# Mutating an antibody Fv against a bacterial dihydroneopterin aldolase/epimerase domain-containing protein

The target was a bacterial dihydroneopterin aldolase/epimerase domain-containing protein.

Target sequence: MEYLRLKGISRRVHIGLGSEKLKRVRIVVDVEMGVDAGEIGKTDDLSKGIDYRELHKEIFEEMDGEYTTIEALGYHIFQRIKDKFSPQHLSVIVKKPYPPLEGEVESAEVEFRL

Starting Fv, numbered sequentially along each chain: VH: QVQLQESGAEVMKPGASVKISCKATGYPLTDYTMEWVKQRPGHGLEWIGEIYPLTDSIYYNEKFKGKATFTADTSSNTAYMQLSSLTSEDSAVYYCARFSRRSSYWGQGTTLTVSS VL: DIELTQSPATLSVTPGDSVSLSCRASQSVVSFLHWYQQKSHESPRLLIKYATELASGIPSRFSGSGSGTDFTLSINSVETEDFGMYFCQQYKGHPYTFGGGTKLEIK

Predicted starting complex, target first:
């Protein structure tokens, strides 16, 4: 089994309640899928596997929605990928960089695993 | 508000090429897939393919490989489809569209007539 | 390719009737299916998104149901403005495909 990774997918997303939904928050998404690359590796035929550009498209489209929490965003990204690509293994990490916490915190993250 | 404005109707001779434009307003063309669809009377709607300008990803329906070529000019926020080696079978209404799980936007359609 | 088969091809009704339109996929599209209305000389109009969700600005007399391979568009109490063509469209996998359509016409 081979793993396809997209890291650092960044977009401003409508996250939060009330006045927070008037502003977009920068969110970063990392995705890792376990795939059977035997078909692509044997044939050099992209149509025989998962195109990372299609994966990026699906993630970007889900980030266009409105969510109260990064957990909700992550859940919907995770379900969308499961439904569209049927991966054998999946990890979706949703990151909020430099959250408003005491000290210098690099990110607040939530991960969904298959 | 999202709008897709296509170029006007075209009348072409067999063997020619034509380029149909689709100008997007209300959103950045780079961030969304643009779809192209053919509609002929009695043949329904046929998906020609799509372009995702952000990653330069292009997919053609096998039926249209060699017939259609997609490009996008992000500075003018305009997508293009070129149809080559025109025949009478290419006479149709052509739509550009942006559709996803959440929404669907369509151009007004471009009527192409190919006649000798 | 995923084939979408719509039935019936034509449905003749009187305003006020309730109707159901069928779309059947040759393989599962999960819920990656839209329903459109198209009137003469117009672009398709989204009615139902993601198999069951009512699109923005669409009257509540329209509803969608189903998942996998069998999908239904229902119109409760047809109005005169509802006559026209109805298409289903799948976007689960390339090439994306459309059903052949159902014509809804006045009896």
């Amino acid at each position: 089994m081979e793993y396809l990774r997209l890291k650092g997918i960044s977009r401003r997303v409508h996250i939060g309640l009330g006045s927070e939904k008037l502003k977009r928050v920068r969110i970063v998404v990392d995705v890792e899928m376990g795939v059977d690359a035997g078909e692509i590796g044997k044939t050099d035929d992209l149509s025989k596997g998962i195109d990372y550009r299609e994966l990026h498209k699906e993630i970007f489209e889900e980030m266009d929605g409105e969510y109260t929490t990064i957990e909700a965003l992550g859940y919907h990204i995770f379900q969308r990928i499961k439904d569209k690509f049927s991966p054998q293994h999946l990890s979706v990490i949703v990151k909020k960089p430099y959250p408003p916490l005491e000290g210098e915190v690099e990110s607040a993250e939530v991960e969904f695993r298959l | 508000q999202v709008q897709l404005q296509e170029s006007g109707a075209e009348v072409m001779k067999p063997g020619a090429s034509v380029k149909i434009s689709c100008k997007a307003t209300g959103y950045p063309l780079t961030d969304y897939t643009m779809e192209w669809v053919k509609q002929r009377p009695g043949h329904g709607l046929e998906w020609i393919g799509e372009i995702y300008p952000l990653t330069d990803s292009i997919y053609y329906n096998e039926k249209f490989k060699g017939k259609a070529t997609f490009t996008a000019d992000t500075s003018s926020n305009t997508a293009y489809m070129q149809l080559s080696s025109l025949t009478s079978e290419d006479s149709a209404v052509y739509y550009c569209a942006r559709f996803s799980r959440r929404s669907s936007y369509w151009g007004q359609g471009t009527t192409l007539t190919v006649s000798s | 390719d995923i084939e979408l088969t719509q039935s019936p091809a034509t449905l003749s009704v009187t305003p006020g009737d309730s109707v159901s339109l069928s779309c059947r996929a040759s393989q599962s599209v999960v819920s990656f299916l839209h329903w459109y209305q198209q009137k003469s000389h117009e672009s398709p109009r989204l009615l139902i998104k993601y198999a069951t969700e009512l699109a923005s600005g669409i009257p509540s007399r329209f509803s969608g149901s189903g998942s996998g391979t069998d999908f239904t568009l229902s119109i409760n109490s047809v109005e005169t403005e509802d006559f026209g063509m109805y298409f289903c469209q799948q976007y689960k996998g390339h090439p994306y495909t459309f059903g052949g359509g159902t014509k809804l016409e006045i009896k």

All structures and effects on binding described here came from a structure prediction model, not from experiments.

## Trial 1: heavy p.Glu50Tyr

Heavy p.Glu50Tyr was predicted to be harmless, scoring about level with the starting design. This CDR-H2 glutamate had formed a salt bridge with target Lys57 while sitting near the like charge of target Glu54. Tyrosine removed both the attraction and the repulsion and hydrogen-bonded to Glu54 instead. The light chain gained hydrogen bonds while heavy Tyr59 lost contacts, so the changes may have cancelled out. The starting design remained the running best.

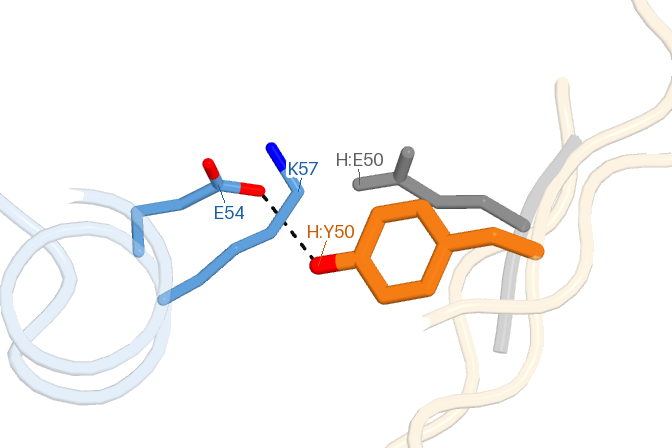
Heavy p.Glu50Tyr with target Glu54 and Lys57, showing the old side chain in gray, the new one in orange and target residues in blue. The close-ups each come from a single predicted structure, whose polar contacts are dashed; the text follows the consensus of the predictions, so the two can differ.

## Trial 2: heavy p.Ser57Gln, p.Arg101Asn and p.Arg102Leu

With heavy p.Ser57Gln, p.Arg101Asn and p.Arg102Leu, predicted binding was far weaker than for the running best. Heavy Ser57 had rested against target Arg53. In CDR-H3, heavy Arg101 had been near target Arg80, while heavy Arg102 had made a salt bridge to target Glu62 and a hydrogen bond to target Tyr67. The mutant could not be placed reliably on the target. Losing the Arg102 interactions was a plausible cause, but the three effects could not be separated.

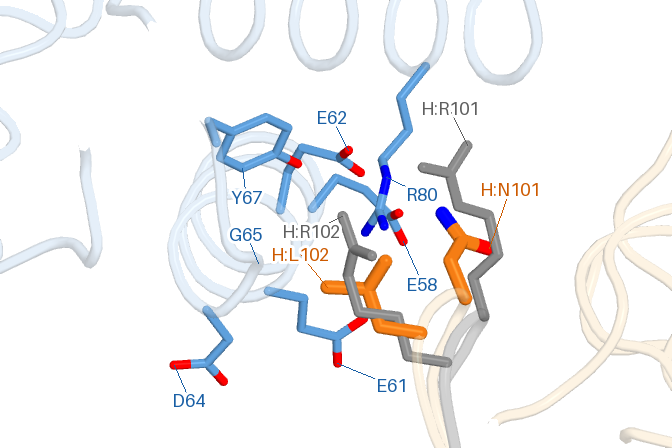
Heavy p.Arg102Leu and p.Arg101Asn, with target residues including Glu62, Gly65, Tyr67 and Arg80.

## Trial 3: heavy p.Ser57Gln, light p.Phe32Gly and light p.Tyr50Phe

Combining heavy p.Ser57Gln with light p.Phe32Gly and p.Tyr50Phe scored far below the running best. Light Phe32 had lain against target Asp83 and Lys84, light Tyr50 had only grazed Asp83, and heavy Ser57 had met target Arg53. No dependable binding arrangement emerged. Glycine removes the whole aromatic side chain and can loosen a loop, which made it a suspect, although the heavy-chain mutation shared with trial 2 could also have contributed.

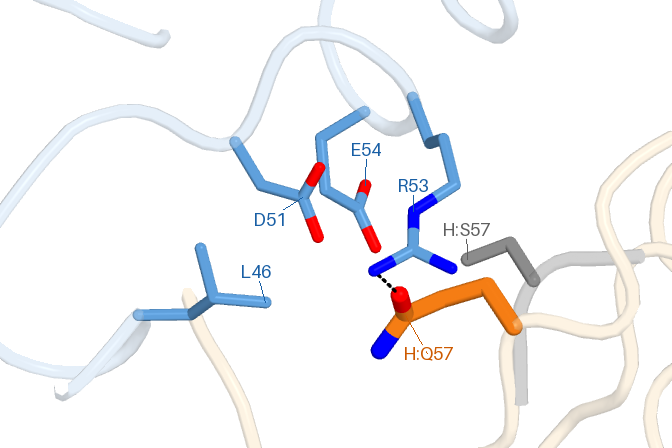
Heavy p.Ser57Gln with target Leu46, Asp51, Arg53 and Glu54.

## Trial 4: light p.Tyr96Phe

Light p.Tyr96Phe was predicted to be harmful and was dropped. This CDR-L3 tyrosine had hydrogen-bonded to target Lys57, and phenylalanine keeps the ring but lacks the hydroxyl. That bond probably mattered in the starting design, though the mutant's placement was too uncertain to reveal its new contacts.

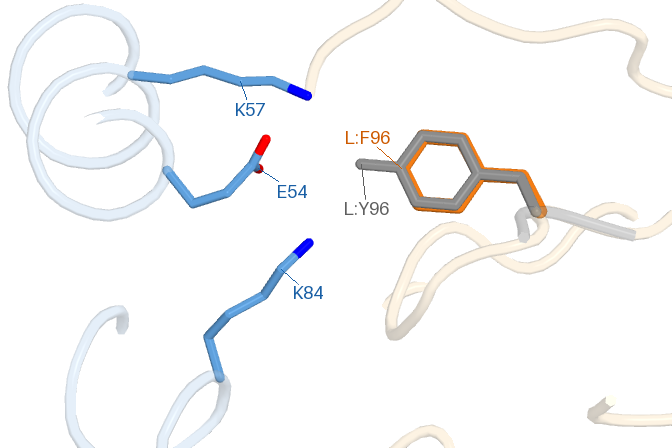
Light p.Tyr96Phe with target Glu54, Lys57 and Lys84.

## Trial 5: light p.Tyr91Asn

The light p.Tyr91Asn mutant was predicted to bind far better and became the running best. Both residues at this CDR-L3 position made a backbone hydrogen bond to target Lys84, so the local contact did not explain the gain.

Contacts did shift on the heavy chain. Heavy Asp31 gained a backbone hydrogen bond to target Arg11, heavy Tyr32 settled against the same arginine, and heavy Ser100 hydrogen-bonded to target Asp64. Others disappeared, including the salt bridge from heavy Arg102 to target Glu62. The smaller side chain may have let the Fv sit differently on the target.

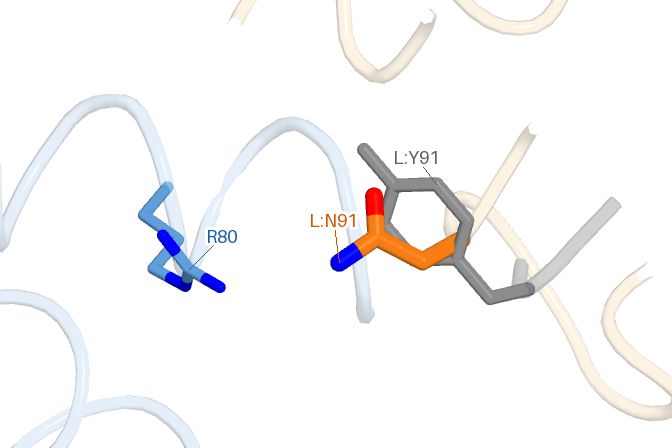
Light p.Tyr91Asn with target Arg80.

## Trial 6: light p.Tyr50Asp

Light p.Tyr50Asp was disfavored by the calculation relative to the new running best. In that design, this CDR-L2 tyrosine hydrogen-bonded to target Arg80. Aspartate made a salt bridge there instead, but light Lys49 now lay near the same positive charge, and heavy Arg101 and Arg102 lost packing against target Asp64 and His14, respectively. Charged groups pay a price for leaving water, and the new pair apparently did not offset the costs around it.

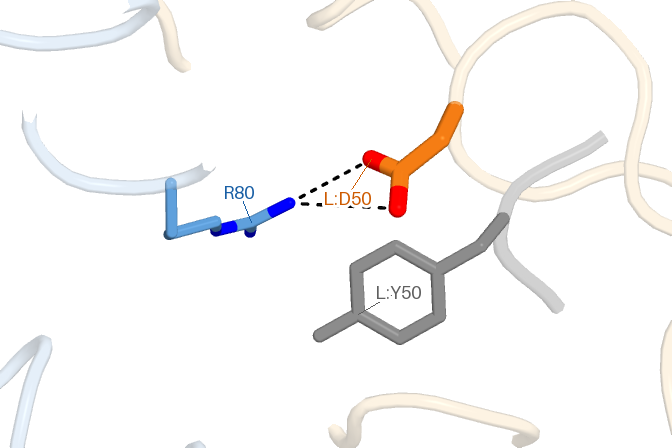
Light p.Tyr50Asp with target Arg80.

## Trial 7: heavy p.Phe99Ile

Predicted binding was weaker with heavy p.Phe99Ile, so the running best stood. Both side chains only brushed target Glu61, leaving no direct explanation. Elsewhere, heavy Tyr32 lost its packing against target Arg11, and heavy Arg102 traded a hydrogen bond to the backbone of target Asp64 for one to target His14. The ring may have supported the shape of CDR-H3 in a way that the branched isoleucine could not.

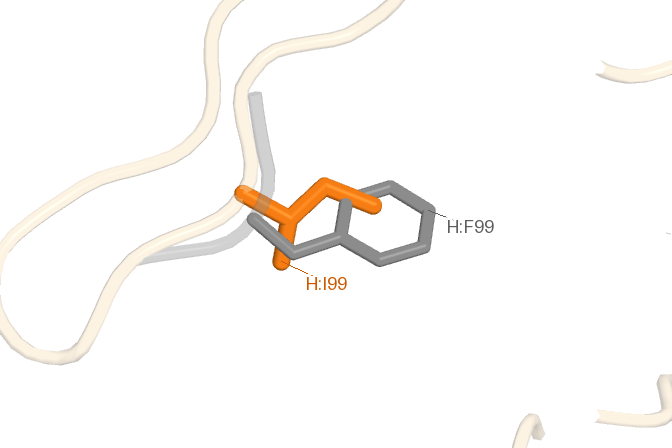
Heavy p.Phe99Ile, with no target residue near enough to be drawn.

## Trial 8: heavy p.Tyr32His, heavy p.Glu50Trp and light p.Asn91Trp

Heavy p.Tyr32His and p.Glu50Trp, together with light p.Asn91Trp, scored below the running best. Heavy His32 still lay against target Asp64, but it hydrogen-bonded to target Glu61 instead and left target Arg11. Heavy Trp50 replaced the salt bridge to target Lys57 with packing. Light Trp91 kept the backbone bond to target Lys84 and added contact with target Arg80, while CDR-H3 lost hydrogen bonds to Asp64. The bulky tryptophans may have disturbed the fit, but no single mutation could be blamed.

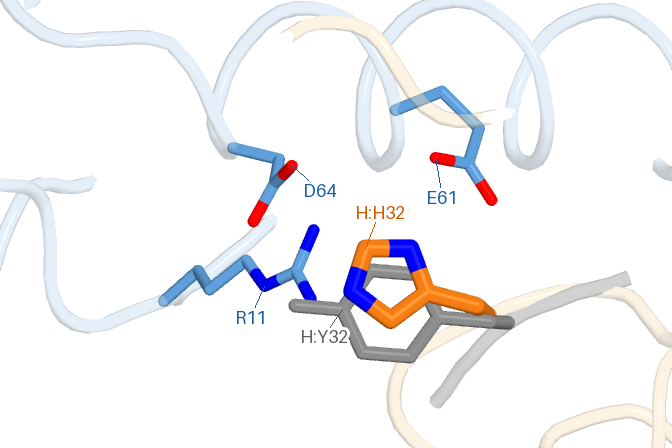
Heavy p.Tyr32His with target Arg11, Glu61 and Asp64.

## Trial 9: heavy p.Tyr32Arg, heavy p.Tyr52Met and light p.Tyr96Phe

The design carrying heavy p.Tyr32Arg, heavy p.Tyr52Met and light p.Tyr96Phe was predicted to bind far worse and was discarded. Heavy Arg32 lost the hydrogen bond to target Asp64 and brought a positive charge near target Arg11. Heavy Tyr52 had hydrogen-bonded to target His56 and nestled against it and target Lys57, whereas methionine held no lasting contact. Light Phe96 lacked the bond to Lys57. Each change offered a plausible cost, although only the last had been disfavored alone, in the starting design.

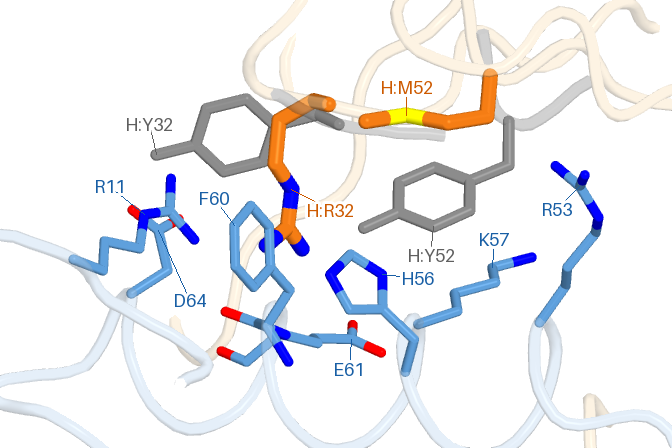
Heavy p.Tyr32Arg and p.Tyr52Met, with target residues including Arg11, His56, Lys57 and Asp64.

## Trial 10: heavy p.Thr33His, heavy p.Ser57Ala and light p.Lys92Arg

The calculation strongly disfavored heavy p.Thr33His and p.Ser57Ala combined with light p.Lys92Arg, and none was kept. Heavy His33 pressed against target Lys57, which threonine had scarcely reached, and heavy Ala57 retained contact with target Arg53. Light Arg92 kept the hydrogen bond to the backbone of target Asp83 and also engaged target Lys84.

However, heavy Tyr52 lost its packing against Lys57, as did heavy Arg101 against target Glu62. New contacts may have displaced more useful ones, though the size of the drop was not well explained.

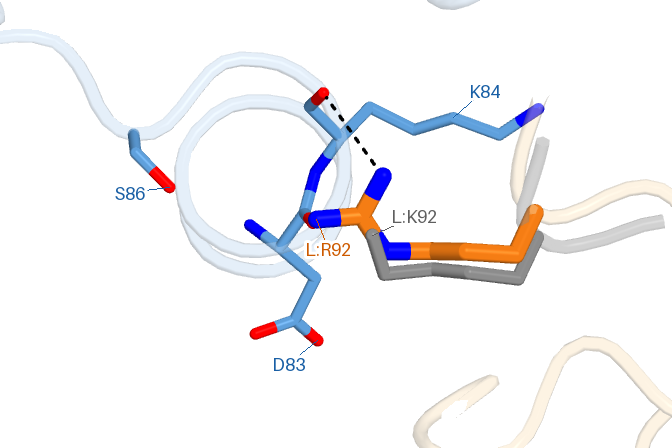
Light p.Lys92Arg with target Asp83, Lys84 and Ser86.

## Trial 11: heavy p.Asp56Tyr

Heavy p.Asp56Tyr left predicted binding about the same and was not carried forward. Aspartate and tyrosine each made only glancing contact with target Arg53, and heavy Arg101 gained packing against target Glu61. Tolerance of such different size and charge suggested that this CDR-H2 side chain contributed little to the interface.

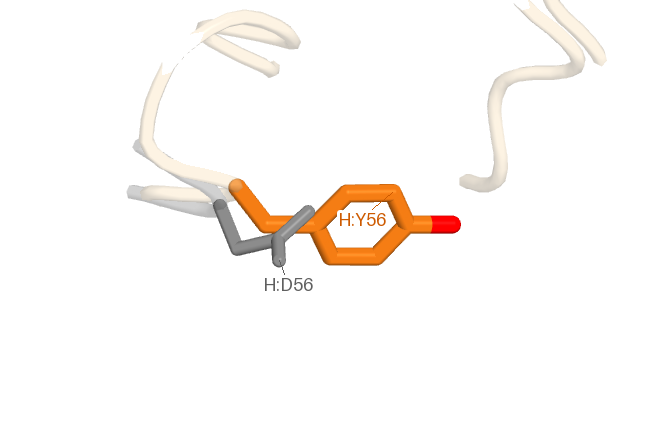
Heavy p.Asp56Tyr, with no target residue near enough to be drawn.

## Trial 12: light p.Phe32Lys

Light p.Phe32Lys scored far below the running best. The CDR-L1 phenylalanine had lain across target Arg80, Asp83 and Lys84, and the model found no convincing placement for the mutant. An aromatic ring can rest on the hydrocarbon stems of arginine and lysine. Lysine probably gave up that broad surface while adding repulsion from the basic neighbours. Unlike trial 3, this trial isolated the position.

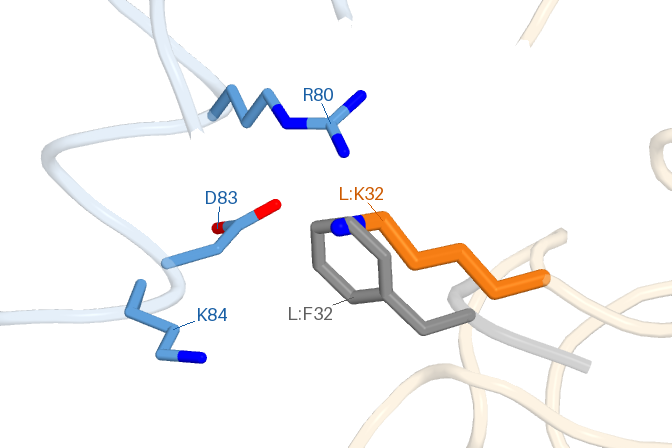
Light p.Phe32Lys with target Arg80, Asp83 and Lys84.

## Trial 13: heavy p.Arg101Asn

Heavy p.Arg101Asn was predicted to be harmful, so arginine stayed. In the running best, it made a salt bridge to target Glu62 and stretched along target Glu62, Asp64 and Gly65, despite the nearby target Arg80. Asparagine removed that repulsion and hydrogen-bonded to Glu62 and the backbone of target Glu61, but lost the packing and salt bridge. CDR-H1 also lost contacts with target Arg11. Arginine's reach and charge appeared to be worth the awkward neighbour.

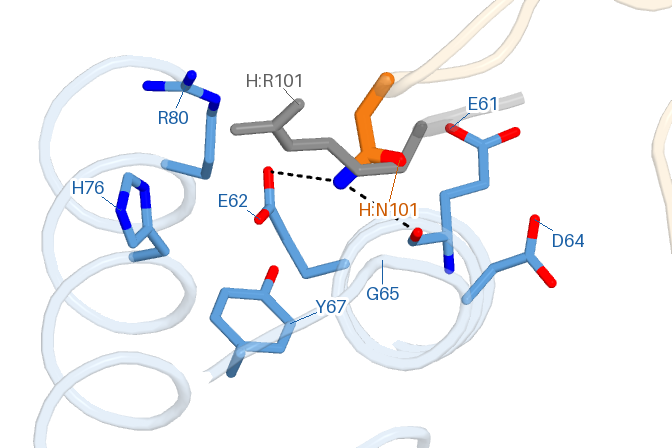
Heavy p.Arg101Asn, with target residues including Glu61, Glu62, Asp64, Gly65 and Arg80.

## Trial 14: light p.Val30Phe

Predicted binding was stronger with light p.Val30Phe, which joined light p.Tyr91Asn in the running best. Both side chains at this CDR-L1 position rested on target Asp83, and heavy Ser100 lost its hydrogen bond to target Asp64. The contacts alone did not account for the gain, though the larger ring may have covered the same patch more fully.

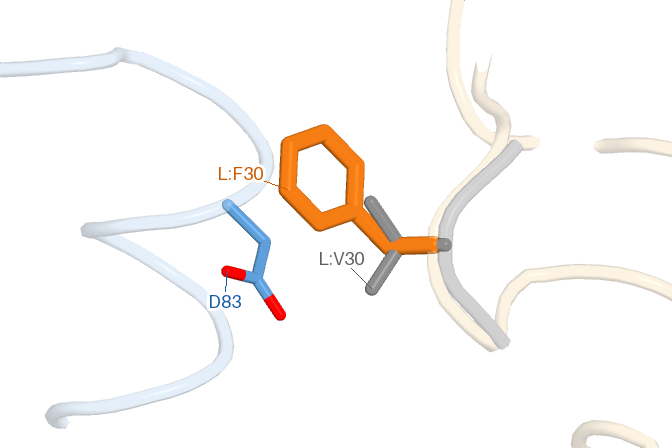
Light p.Val30Phe with target Asp83.

## Trial 15: heavy p.Tyr32His, p.Thr55Leu and p.Ser57Leu

Heavy p.Tyr32His, p.Thr55Leu and p.Ser57Leu were together favored by the calculation, and all entered the running best. Heavy Thr55 and Ser57 had both met target Arg53. The leucines kept that packing and extended it, heavy Leu55 to target His56 and heavy Leu57 to target Glu54. Leu55 also made a backbone hydrogen bond to Arg53.

Heavy His32 again left target Arg11 and switched its hydrogen bond from target Asp64 to target Glu61. Heavy Glu50 no longer sat close to Glu54, and light Tyr96 lost its bond to target Lys57. Wider nonpolar coverage of the target helix may have helped, but no mutation was isolated, and His32 had also appeared in the disfavored trial 8.

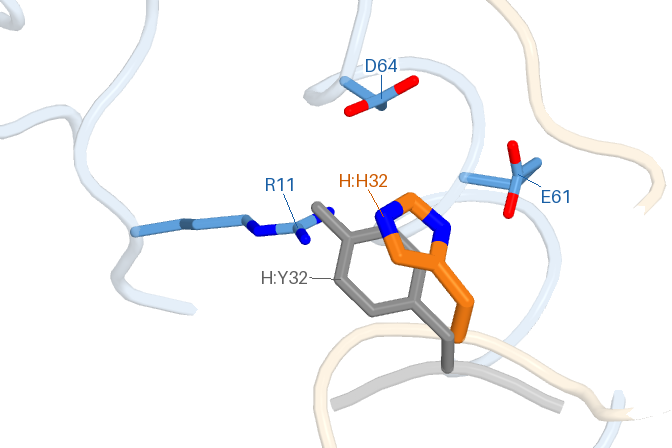
Heavy p.Tyr32His with target Arg11, Glu61 and Asp64.

## Trial 16: heavy p.Arg101Tyr, light p.Tyr50Ile and light p.Asn91Glu

With heavy p.Arg101Tyr, light p.Tyr50Ile and light p.Asn91Glu, the Fv was predicted to bind far worse than the running best. Heavy Tyr101 touched only target Gly65, giving up the salt bridge to target Glu62. Light Ile50 lost the hydrogen bond to target Arg80, while light Glu91 retained the backbone bond to target Lys84. Heavy Arg102 also let go of target Asp64 and Gly65. New contacts, including a salt bridge from heavy Arg98 to Asp64, apparently could not compensate for the combined losses.

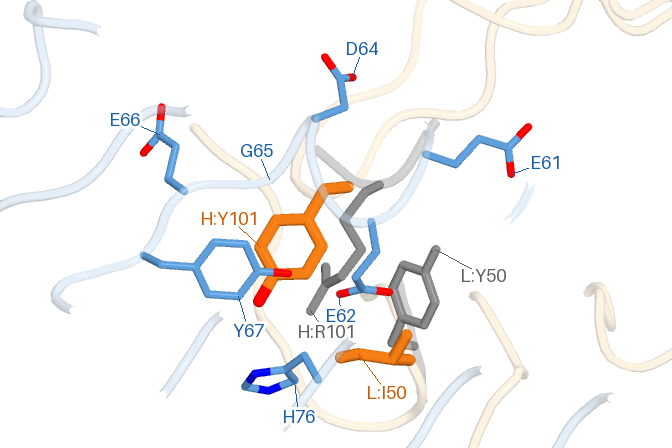
Heavy p.Arg101Tyr and light p.Tyr50Ile, with target residues including Glu61, Glu62, Asp64 and Gly65.

## The final design

The overall best was the design from trial 15, carrying heavy p.Tyr32His, p.Thr55Leu and p.Ser57Leu with light p.Val30Phe and p.Tyr91Asn. It was predicted to bind far better than the starting Fv, and its interface was modelled with confidence.

Final sequence: VH: QVQLQESGAEVMKPGASVKISCKATGYPLTDHTMEWVKQRPGHGLEWIGEIYPLLDLIYYNEKFKGKATFTADTSSNTAYMQLSSLTSEDSAVYYCARFSRRSSYWGQGTTLTVSS VL: DIELTQSPATLSVTPGDSVSLSCRASQSVFSFLHWYQQKSHESPRLLIKYATELASGIPSRFSGSGSGTDFTLSINSVETEDFGMYFCQQNKGHPYTFGGGTKLEIK

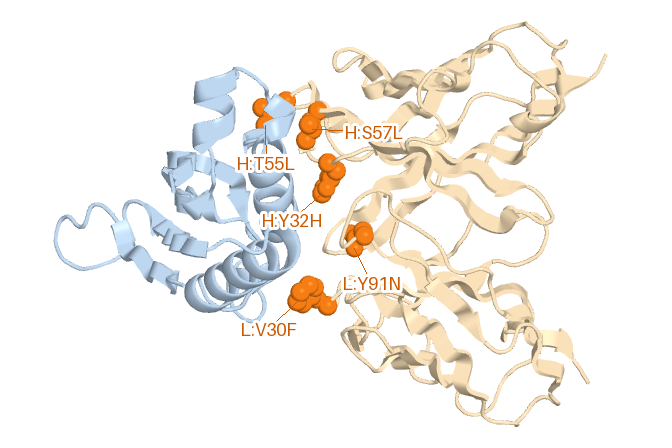
The whole final complex, with the target in pale blue, the binder in pale orange and side chains that differ from the start as orange spheres.

## What this target wants from a binder

Along the target helix from Arg53 to Phe60, the predictions favored nonpolar and aromatic packing from heavy Tyr52, Leu54, Leu55 and Leu57, with heavy Glu50 pairing with target Lys57. Leu55 and Leu57 were favored as a set with heavy His32, which hydrogen-bonded to target Glu61. Tyrosine was tolerated at heavy positions 50 and 56.

At the acidic target stretch from Glu61 to Glu66, they favored long, positive side chains. Heavy Arg101 paired with target Glu62 and heavy Arg102 with target Glu66, although only Arg101 was tested alone. Nearby, heavy Asp31 supplied a negative charge for target Arg11.

Around target Arg80, Asp83 and Lys84, they favored aromatic residues at light positions 30, 32 and 50, and the smaller asparagine over tyrosine at light position 91.

The predictions argued against lysine at light position 32, aspartate at light position 50, shortening heavy Arg101 to asparagine, and replacing heavy Phe99 with isoleucine. Removing the hydroxyl of light Tyr96 was also disfavored, although its hydrogen bond was absent from the final model. More generally, they gave reason to distrust a new local contact that came at the expense of packing by heavy Tyr52 or the CDR-H3 arginines.